The surface we'll be looking at is a patch on HPr, a phosphocarrier protein from a Chloroflexota bacterium. It offered a binder a loop carrying charged and polar side chains, followed by a short, largely hydrophobic helical stretch. The binder covering it was a nanobody of 122 residues.

Here is the target: MASIDLTVRNPSGLHARPAARFVQAAGRFSSKITVENLDREGSPSIDAKSILLVMTIGVGKGDRIRITALGDDAEPALEALREAVESGLGEPVGT

And here is the starting nanobody: QVQLQESGGGLVQAGGSLRLSCAASGNIYRIKDSGWYRQAPGKEREFVASISRDGGTIYADSVKGRFTISRDNAKNTVYLQMNSLKPEDTAVYYCAVDARLRDDPGELYLYWGQGTQVTVSS

Modelled complex:
């Protein structure tokens, strides 16, 4: 089991199209992948392969998330998700 | 390819109850997760409740204990039972699902309904 903590910097956070892009990236891997909002007290850890559930944890611009992966491809899965999040999930970052 | 039709909204006095329904139709292979969001005038759309295919539920803190989400998989329908309604619950309620389609079962797609107005008077 492996995890990473990231700050989400794109304007929409993990809502709408960015949520779908995050889920598509996670779906490429066989590992069980969960995500939680570290800046929302009591946030559940939810299935990162569900667009609807990813949106439920209210991740906005500037929030920190923890992504956890369990499986044979866990480390490449976390690296792919790091890259997707840091690239802005299809939105510009730094504004 | 998938259409969501909400029903059950309306005007109700505070303390009252409503039951929303959302029927999904179209080229559906499998609904993974279903949920409800709401948007009050001048505010951003907010999460209300979700139910996973396995029956797991998540509720926003503002509705816990008052609202119950359920589903009927045979009818591809999700329900929201809203009890002890407050004026703060006034909003347009949107159904959402993520689903796999029959002609593309490898991809997951998010669909939204048109919304149904819920108005709670004091």
């Amino acid at each position: 089991m492996a995890s990473i903590d990231l700050t989400v910097r794109n304007p929409s956070g993990l809502h709408a199209r960015p949520a779908a892009r995050f889920v598509q990236a996670a779906g490429r891997f066989s590992s069980k992948i969960t995500v939680e909002n570290l800046d929302r007290e009591g946030s559940p850890s939810i299935d990162a392969k569900s667009i609807l559930l990813v949106m439920t944890i209210g991740v906005g611009k500037g929030d920190r998330i923890r992504i956890t992966a369990l499986g044979d491809d866990a480390e490449p899965a976390l690296e792919a998700l790091r890259e997707a999040v840091e690239s802005g999930l299809g939105e510009p970052v730094g504004t | 390819q998938v259409q969501l039709q909400e029903s059950g909204g309306g005007l109700v006095q505070a303390g009252g109850s409503l039951r929303l329904s959302c029927a999904a139709s179209g080229n559906i292979y499998r609904i993974k997760d279903s949920g409800w969001y709401r948007q009050a005038p001048g505010k951003e759309r907010e999460f209300v409740a979700s139910i996973s295919r396995d029956g797991g539920t998540i509720y926003a803190d503002s509705v816990k204990g008052r609202f119950t989400i359920s589903r009927d998989n045979a009818k591809n329908t999700v329900y929201l039972q809203m009890n002890s309604l407050k004026p703060e619950d006034t909003a347009v309620y949107y159904c959402a699902v993520d689903a796999r389609l029959r002609d593309d079962p490898g991809e997951l797609y998010l669909y939204w309904g048109q919304g149904t107005q819920v108005t709670v008077s004091s």

Numbering runs sequentially along each chain, without an antibody scheme. Nothing here was measured: the structures were computed, and each effect on binding was judged from how the modelled interface looked.

At the start, the nanobody's Lys32 formed a salt bridge with the target's Asp47, while its Asp33 and Asp98 hydrogen-bonded to the target's Ser50. Nanobody Leu110, Tyr37 and Phe47 met the helix at target Ile51, Met55 and Thr56. Every mutation was in the nanobody, and each candidate was built on and compared with the best design so far, which I'll call the template.

The first candidate carried Asp33 to Thr and Val97 to Ile, and its predicted affinity was higher than the starting design's. In CDR1, Thr33 kept the hydrogen bond to target Ser50 and the contact with Leu53, and added Leu52. A hydroxyl paired with a methyl group plausibly suited this border between polar and greasy surface. Residue 97 only grazed target Leu52 either way, though its share wasn't isolated. Both mutations entered the template.

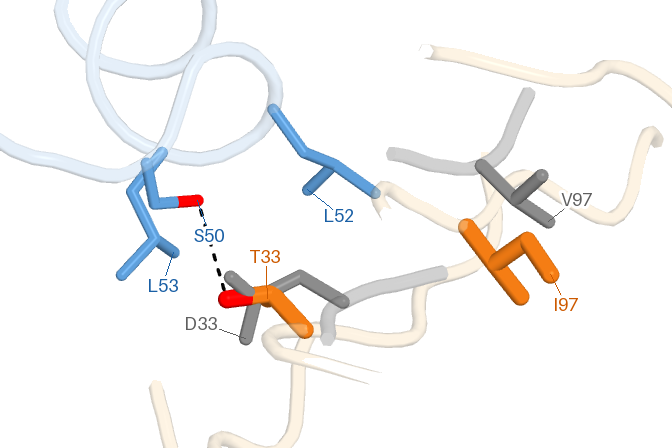
Asp33 to Thr and Val97 to Ile beside target Ser50, Leu52 and Leu53, with old side chains gray, new ones orange and target residues blue. The close-ups each come from a single predicted structure, whose polar contacts are dashed; some don't hold up in repeat predictions, and the text doesn't count them.

The nanobody's own Ser50 to Phe, with Ile97 to Phe, was worth a look because it impaired predicted binding. In CDR2, Phe50 rested against target Leu52 and Thr56, and a hydrogen bond appeared between nanobody Glu107 and target Gln24. But the framework's Tyr37 lost both its packing and its backbone hydrogen bond with target Leu52. Two new rings may have crowded the site, and the template stayed as it was.

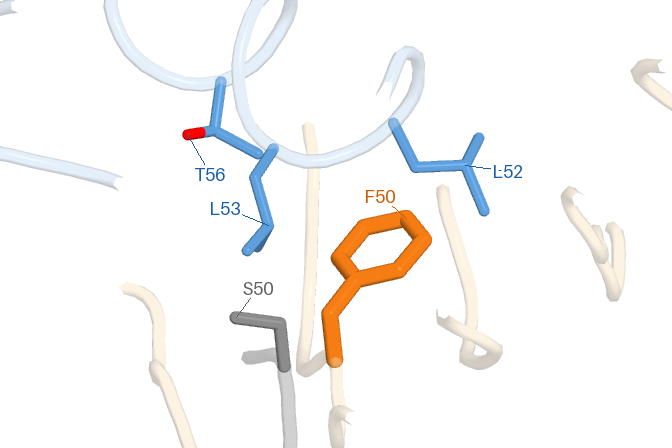
Nanobody Ser50 to Phe, with target Leu52, Leu53 and Thr56.

Note that Thr33 to Ile with Asp98 to Gly was expected to weaken the complex greatly. The nanobody could no longer be placed reliably. Both old side chains had hydrogen-bonded to target Ser50, and Asp98, in CDR3, had also bonded to the backbone of Ile51 and Leu52. Neither new side chain could do that, so the pair probably removed a polar anchor.

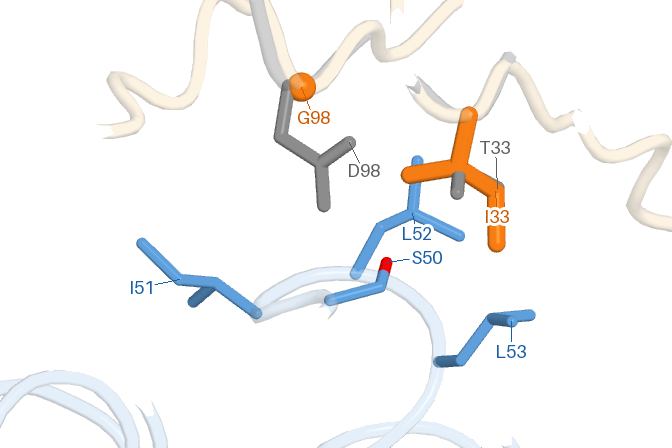
Thr33 to Ile and Asp98 to Gly, laid onto the template's pose, with target Ser50, Ile51, Leu52 and Leu53.

For Ser34 to Tyr with Leu110 to Trp, predicted affinity was far lower, again without a dependable binding position. Ser34 had skimmed target Leu52, and Leu110 had nestled against Ile51 and Met55. I would suspect too much bulk against the helix, at either position or both.

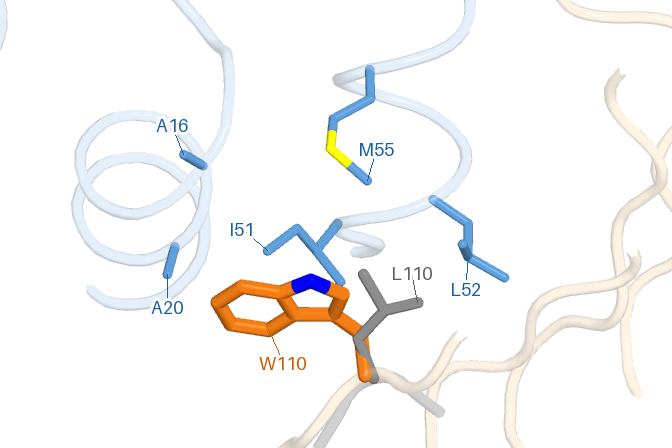
Leu110 to Trp, with target Ala16, Ala20, Ile51, Leu52 and Met55.

Ile58 to Leu with Ala96 to Leu deserved a look because it improved modelled binding. Residue 58 stayed against target Pro44, while Leu96 made real contact with target Leu52, which alanine had hardly reached. Better hydrophobic filling there was the likeliest explanation, even though nanobody Tyr37 lost its hold on that same leucine. Both mutations were carried forward.

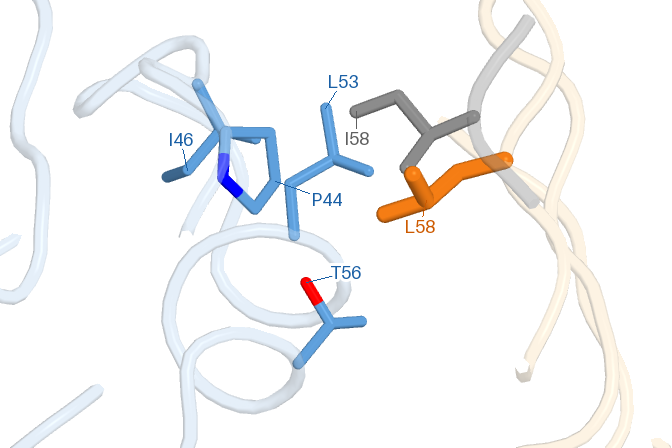
Ile58 to Leu, with target Pro44, Ile46, Leu53 and Thr56.

Lys32 to Val with Leu108 to Tyr was expected to weaken the complex. In CDR3, Tyr108 left target Ile51 and spread across Val23, Gln24, Gly27 and Lys49. Val32 still touched target Ser50 but gave up Lys49 and the salt bridge to Asp47. The broader aromatic contact apparently didn't make up for what was lost.

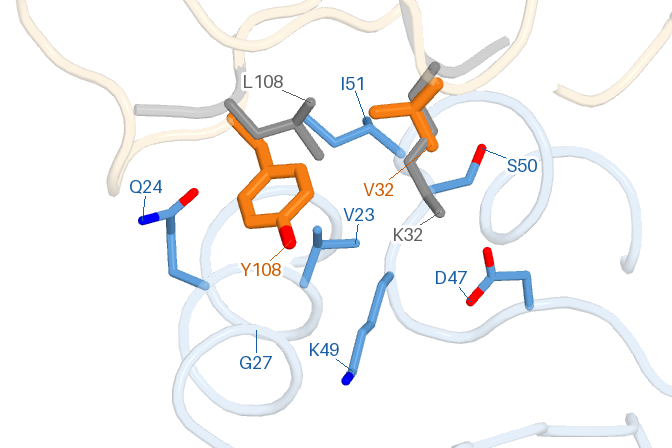
Leu108 to Tyr and Lys32 to Val, with target Val23, Gln24, Asp47, Lys49 and Ile51.

With Lys32 to Arg and Ser34 to Met, predicted affinity rose above the template's. Arg32 preserved the salt bridge to target Asp47 and added a hydrogen bond to the Lys49 backbone, as a guanidinium group with its several donors can. Nanobody Asp98 also settled against target Ile51, while Met34 merely brushed Leu52. The contacts pointed toward arginine, without separating the two mutations, and this became the template.

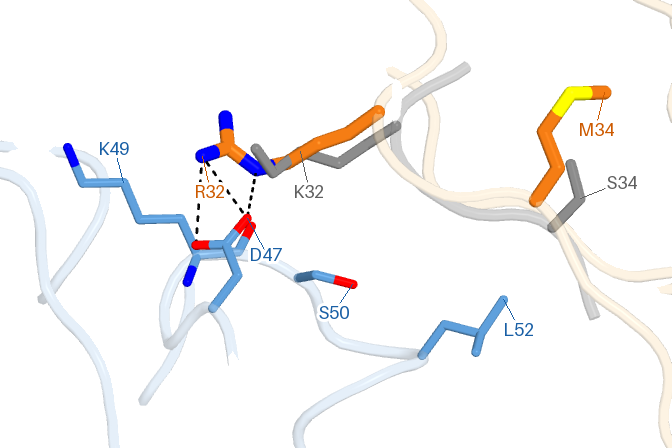
Lys32 to Arg and Ser34 to Met, with target Asp47, Lys49, Ser50 and Leu52.

Arg32 to Phe with Met34 to Ile merited attention because it severely impaired predicted binding. Phe32 found no lasting partner where arginine had held target Asp47, Lys49 and Ser50, and nanobody Leu108 lost its backbone hydrogen bond to target Gln24. Ile34 remained at the fringe of target Leu52. An uncharged ring seemed a poor match for the charged loop.

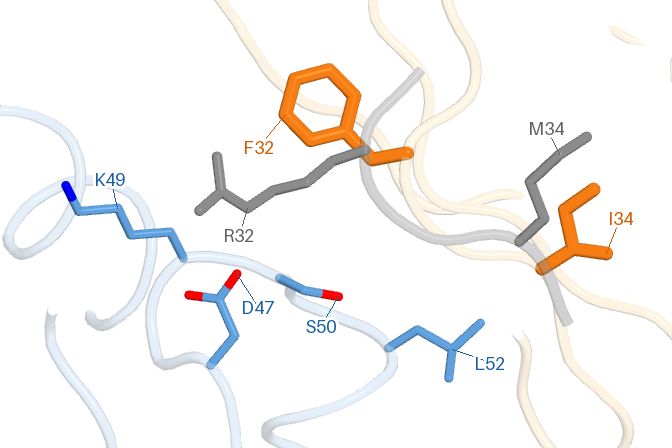
Arg32 to Phe and Met34 to Ile, with target Asp47, Lys49, Ser50 and Leu52.

The next candidate combined Tyr29 to Arg, Arg32 to Gly, Thr33 to Pro and Ile97 to Val, and was expected to weaken the complex. Gly32 lost all of arginine's contacts, and Pro33 lay against target Ser50 and Leu53 without threonine's hydrogen bond. The new arginine at 29 made no stable contact, and Val97 scarcely reached the target. The missing polar bonds in CDR1 probably mattered most.

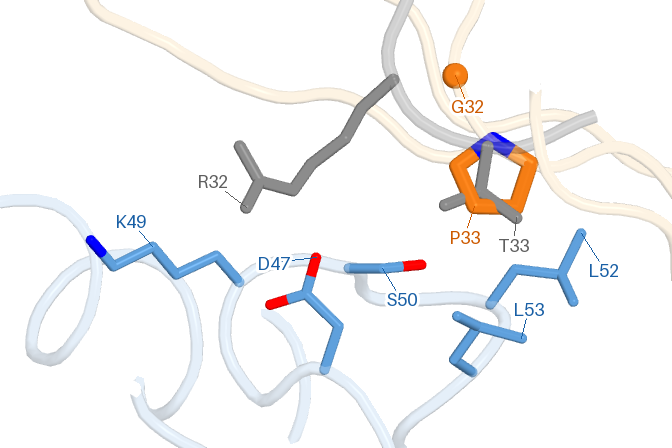
Thr33 to Pro and Arg32 to Gly, with target Asp47, Lys49, Ser50, Leu52 and Leu53.

For Ile97 to Val with Leu108 to Gln, computed affinity was lower than the template's. Gln108 kept the backbone hydrogen bond to target Gln24 and the contact with Ile51, and added Val23. Residue 97 stayed clear of the target. These contacts didn't explain the decline.

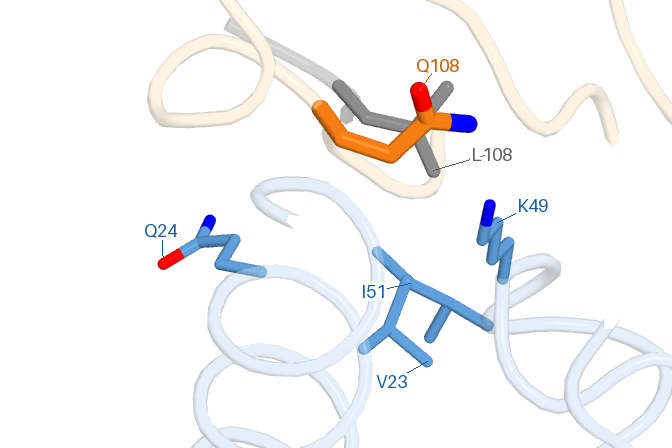
Leu108 to Gln, with target Val23, Gln24, Lys49 and Ile51.

Asp104 to Asn with Leu108 to Gln was worth examining because it sharply impaired modelled binding. This time Gln108 bonded to the target's Lys49 backbone in place of Gln24, and nanobody Asp98 lost its packing against target Ile51. Residue 104 had no persistent target contact in either form. Removing its charge may have altered CDR3, but the size of the drop remained unexplained.

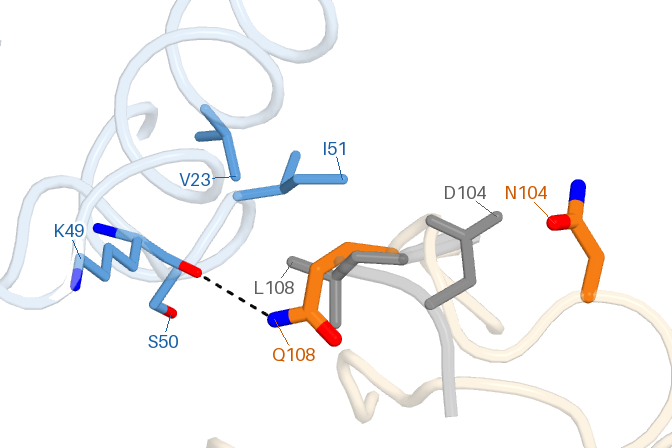
Leu108 to Gln and Asp104 to Asn, with target Val23, Lys49, Ser50 and Ile51.

Note that Leu96 to Ala with Asp98 to Glu was expected to weaken the complex substantially. Ala96 still met target Leu52, and Glu98 kept aspartate's hydrogen bonds, though it no longer leaned on target Ile51. Elsewhere, nanobody Arg32 lost its packing with target Lys49 and Ser50, and Leu108 its bond to target Gln24. A longer acid beside a smaller hydrophobe may have shifted the whole fit.

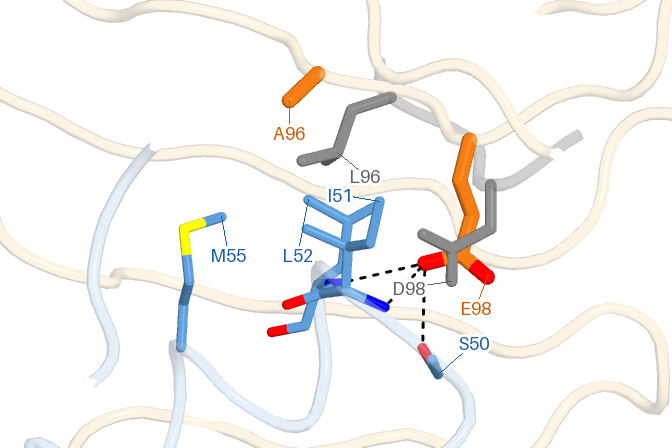
Asp98 to Glu and Leu96 to Ala, with target Ser50, Ile51, Leu52 and Met55.

Arg32 to Tyr with Leu58 to Met gave a far lower predicted affinity. Met58 reached target Ile46 as well as Pro44, but Tyr32 held nothing consistently, and CDR3 lost contacts with target Ile51 and Gln24 despite a new Gln24 bond from nanobody Glu107. As with valine, phenylalanine and glycine, losing the positive charge at 32 went with a poorer design.

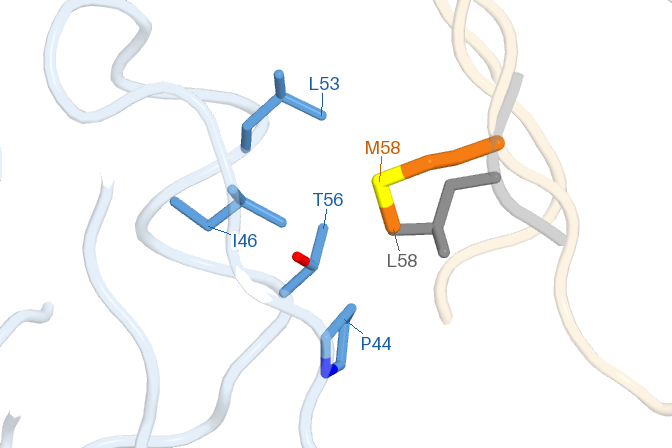
Leu58 to Met, with target Pro44, Ile46, Leu53 and Thr56.

The combination of nanobody Ser50 to Ala, Ile97 to Val, Arg100 to Tyr and Leu108 to Gln was worth a look because it improved predicted binding. Gln108 traded the bond to target Gln24 for hydrogen bonds to the backbone of Lys49 and Ile51, while still resting on Ile51. Tyr100 lightly touched target Lys49, and Ala50 and Val97 only skirted the helix. The mutations at 97 and 108 had lost ground by themselves on this same template, so Ala50, Tyr100 or both made the difference, perhaps by helping the glutamine sit differently. All four were carried forward.

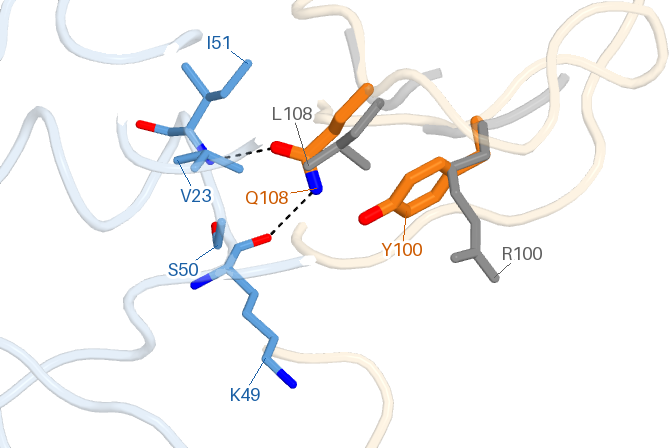
Leu108 to Gln and Arg100 to Tyr, with target Val23, Lys49, Ser50 and Ile51.

Gly35 to Arg with Leu110 to Asn was expected to weaken the complex drastically. No convincing arrangement of the two proteins emerged. Gly35 had sat just beside target Leu52, and Leu110 had covered Ile51, Leu52 and Met55. Putting a large charged group and a polar amide against this greasy surface was probably costly.

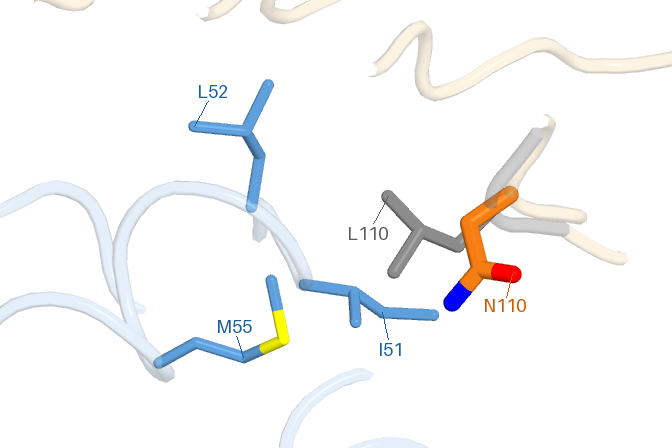
Leu110 to Asn, laid onto the template's pose, with target Ile51, Leu52 and Met55.

For Gly35 to Leu with Leu110 to Phe, predicted affinity was lower. The nanobody bound in a different orientation, with Phe110 against target Arg40, Gly42, Ser43, Pro44, Thr56 and Ile57, and Leu35 glancing off target Leu53 and Thr56. The original fit may have lacked room for the larger side chains.

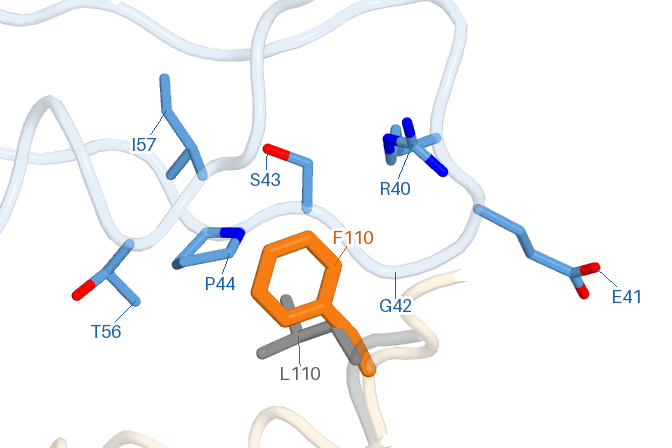
Leu110 to Phe, with the old binder laid onto the new pose, among target Arg40, Gly42, Ser43, Pro44, Thr56 and Ile57.

Met34 to Ile with Leu96 to Asn deserved attention because it greatly impaired computed binding. The contacts hardly changed and gave no clear explanation: residue 96 still met target Leu52, and residue 34 still grazed it. An amide against a leucine may have been unfavorable, but Ile34 had also appeared in an earlier large loss and could have contributed.

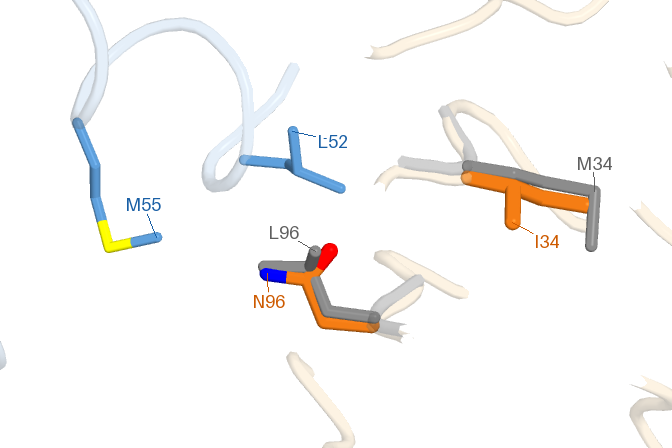
Leu96 to Asn and Met34 to Ile, with target Leu52 and Met55.

Gly35 to Leu with Val97 to Ile was expected to weaken the complex considerably. Leu35 pressed against target Leu52, nanobody Tyr37 took over target Thr56 from Phe47, and Asp98 shifted its packing from target Ser50 to Leu52. Since earlier templates had tolerated Ile97, I would suspect that Leu35 wedged into space glycine had left free.

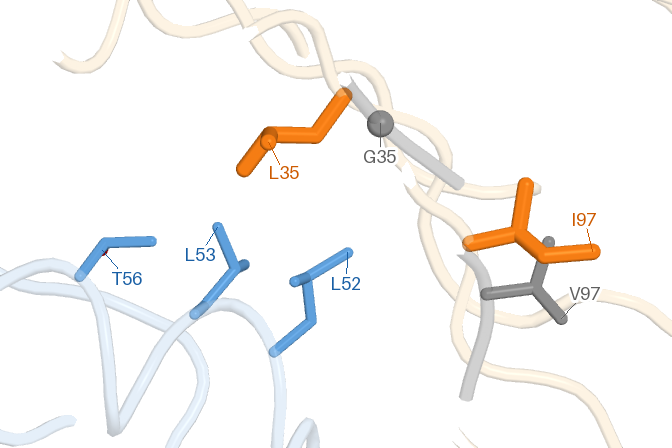
Gly35 to Leu and Val97 to Ile, with target Leu52, Leu53 and Thr56.

The best design overall was therefore the template that acquired Ala50, Tyr100 and Gln108, alongside the earlier Arg32, Thr33, Met34, Leu58 and Leu96, with residue 97 back at valine. Its modelled interface was confident, and its predicted binding was far better than the starting nanobody's.

Here is its sequence: QVQLQESGGGLVQAGGSLRLSCAASGNIYRIRTMGWYRQAPGKEREFVAAISRDGGTLYADSVKGRFTISRDNAKNTVYLQMNSLKPEDTAVYYCLVDAYLRDDPGEQYLYWGQGTQVTVSS

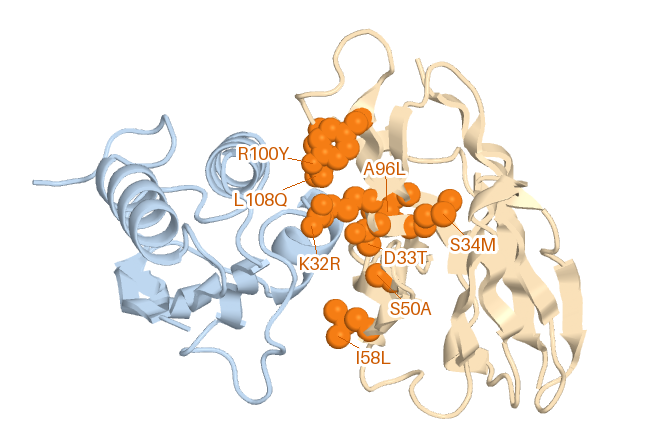
The whole final complex, with the target pale blue, the nanobody pale orange and side chains that differ from the start as orange spheres.

So what did this target want? Bearing in mind that mutations always came in groups, the predictions favored a polar anchor beside a snug hydrophobic patch. The anchor used a positive residue at nanobody position 32, best seen with arginine, facing target Asp47 and the Lys49 backbone. It also used a small hydrogen-bonding threonine at 33 for target Ser50, and the short acid Asp98 for Ser50 and the backbone of Ile51 and Leu52. Glutamine at 108 added backbone bonds, but was favored only in the company of Ala50 and Tyr100.

For the hydrophobic patch, the predictions favored leucines at 96 and 110 against target Ile51, Leu52 and Met55, flanked by nanobody Tyr37 on Met55, Phe47 on Thr56 and Leu58 on Pro44, with glycine kept at 35. They argued against neutralizing position 32, removing or lengthening the acid at 98, putting polar groups at 96 or 110, and crowding the helix with bulk at 35, 50 or 110.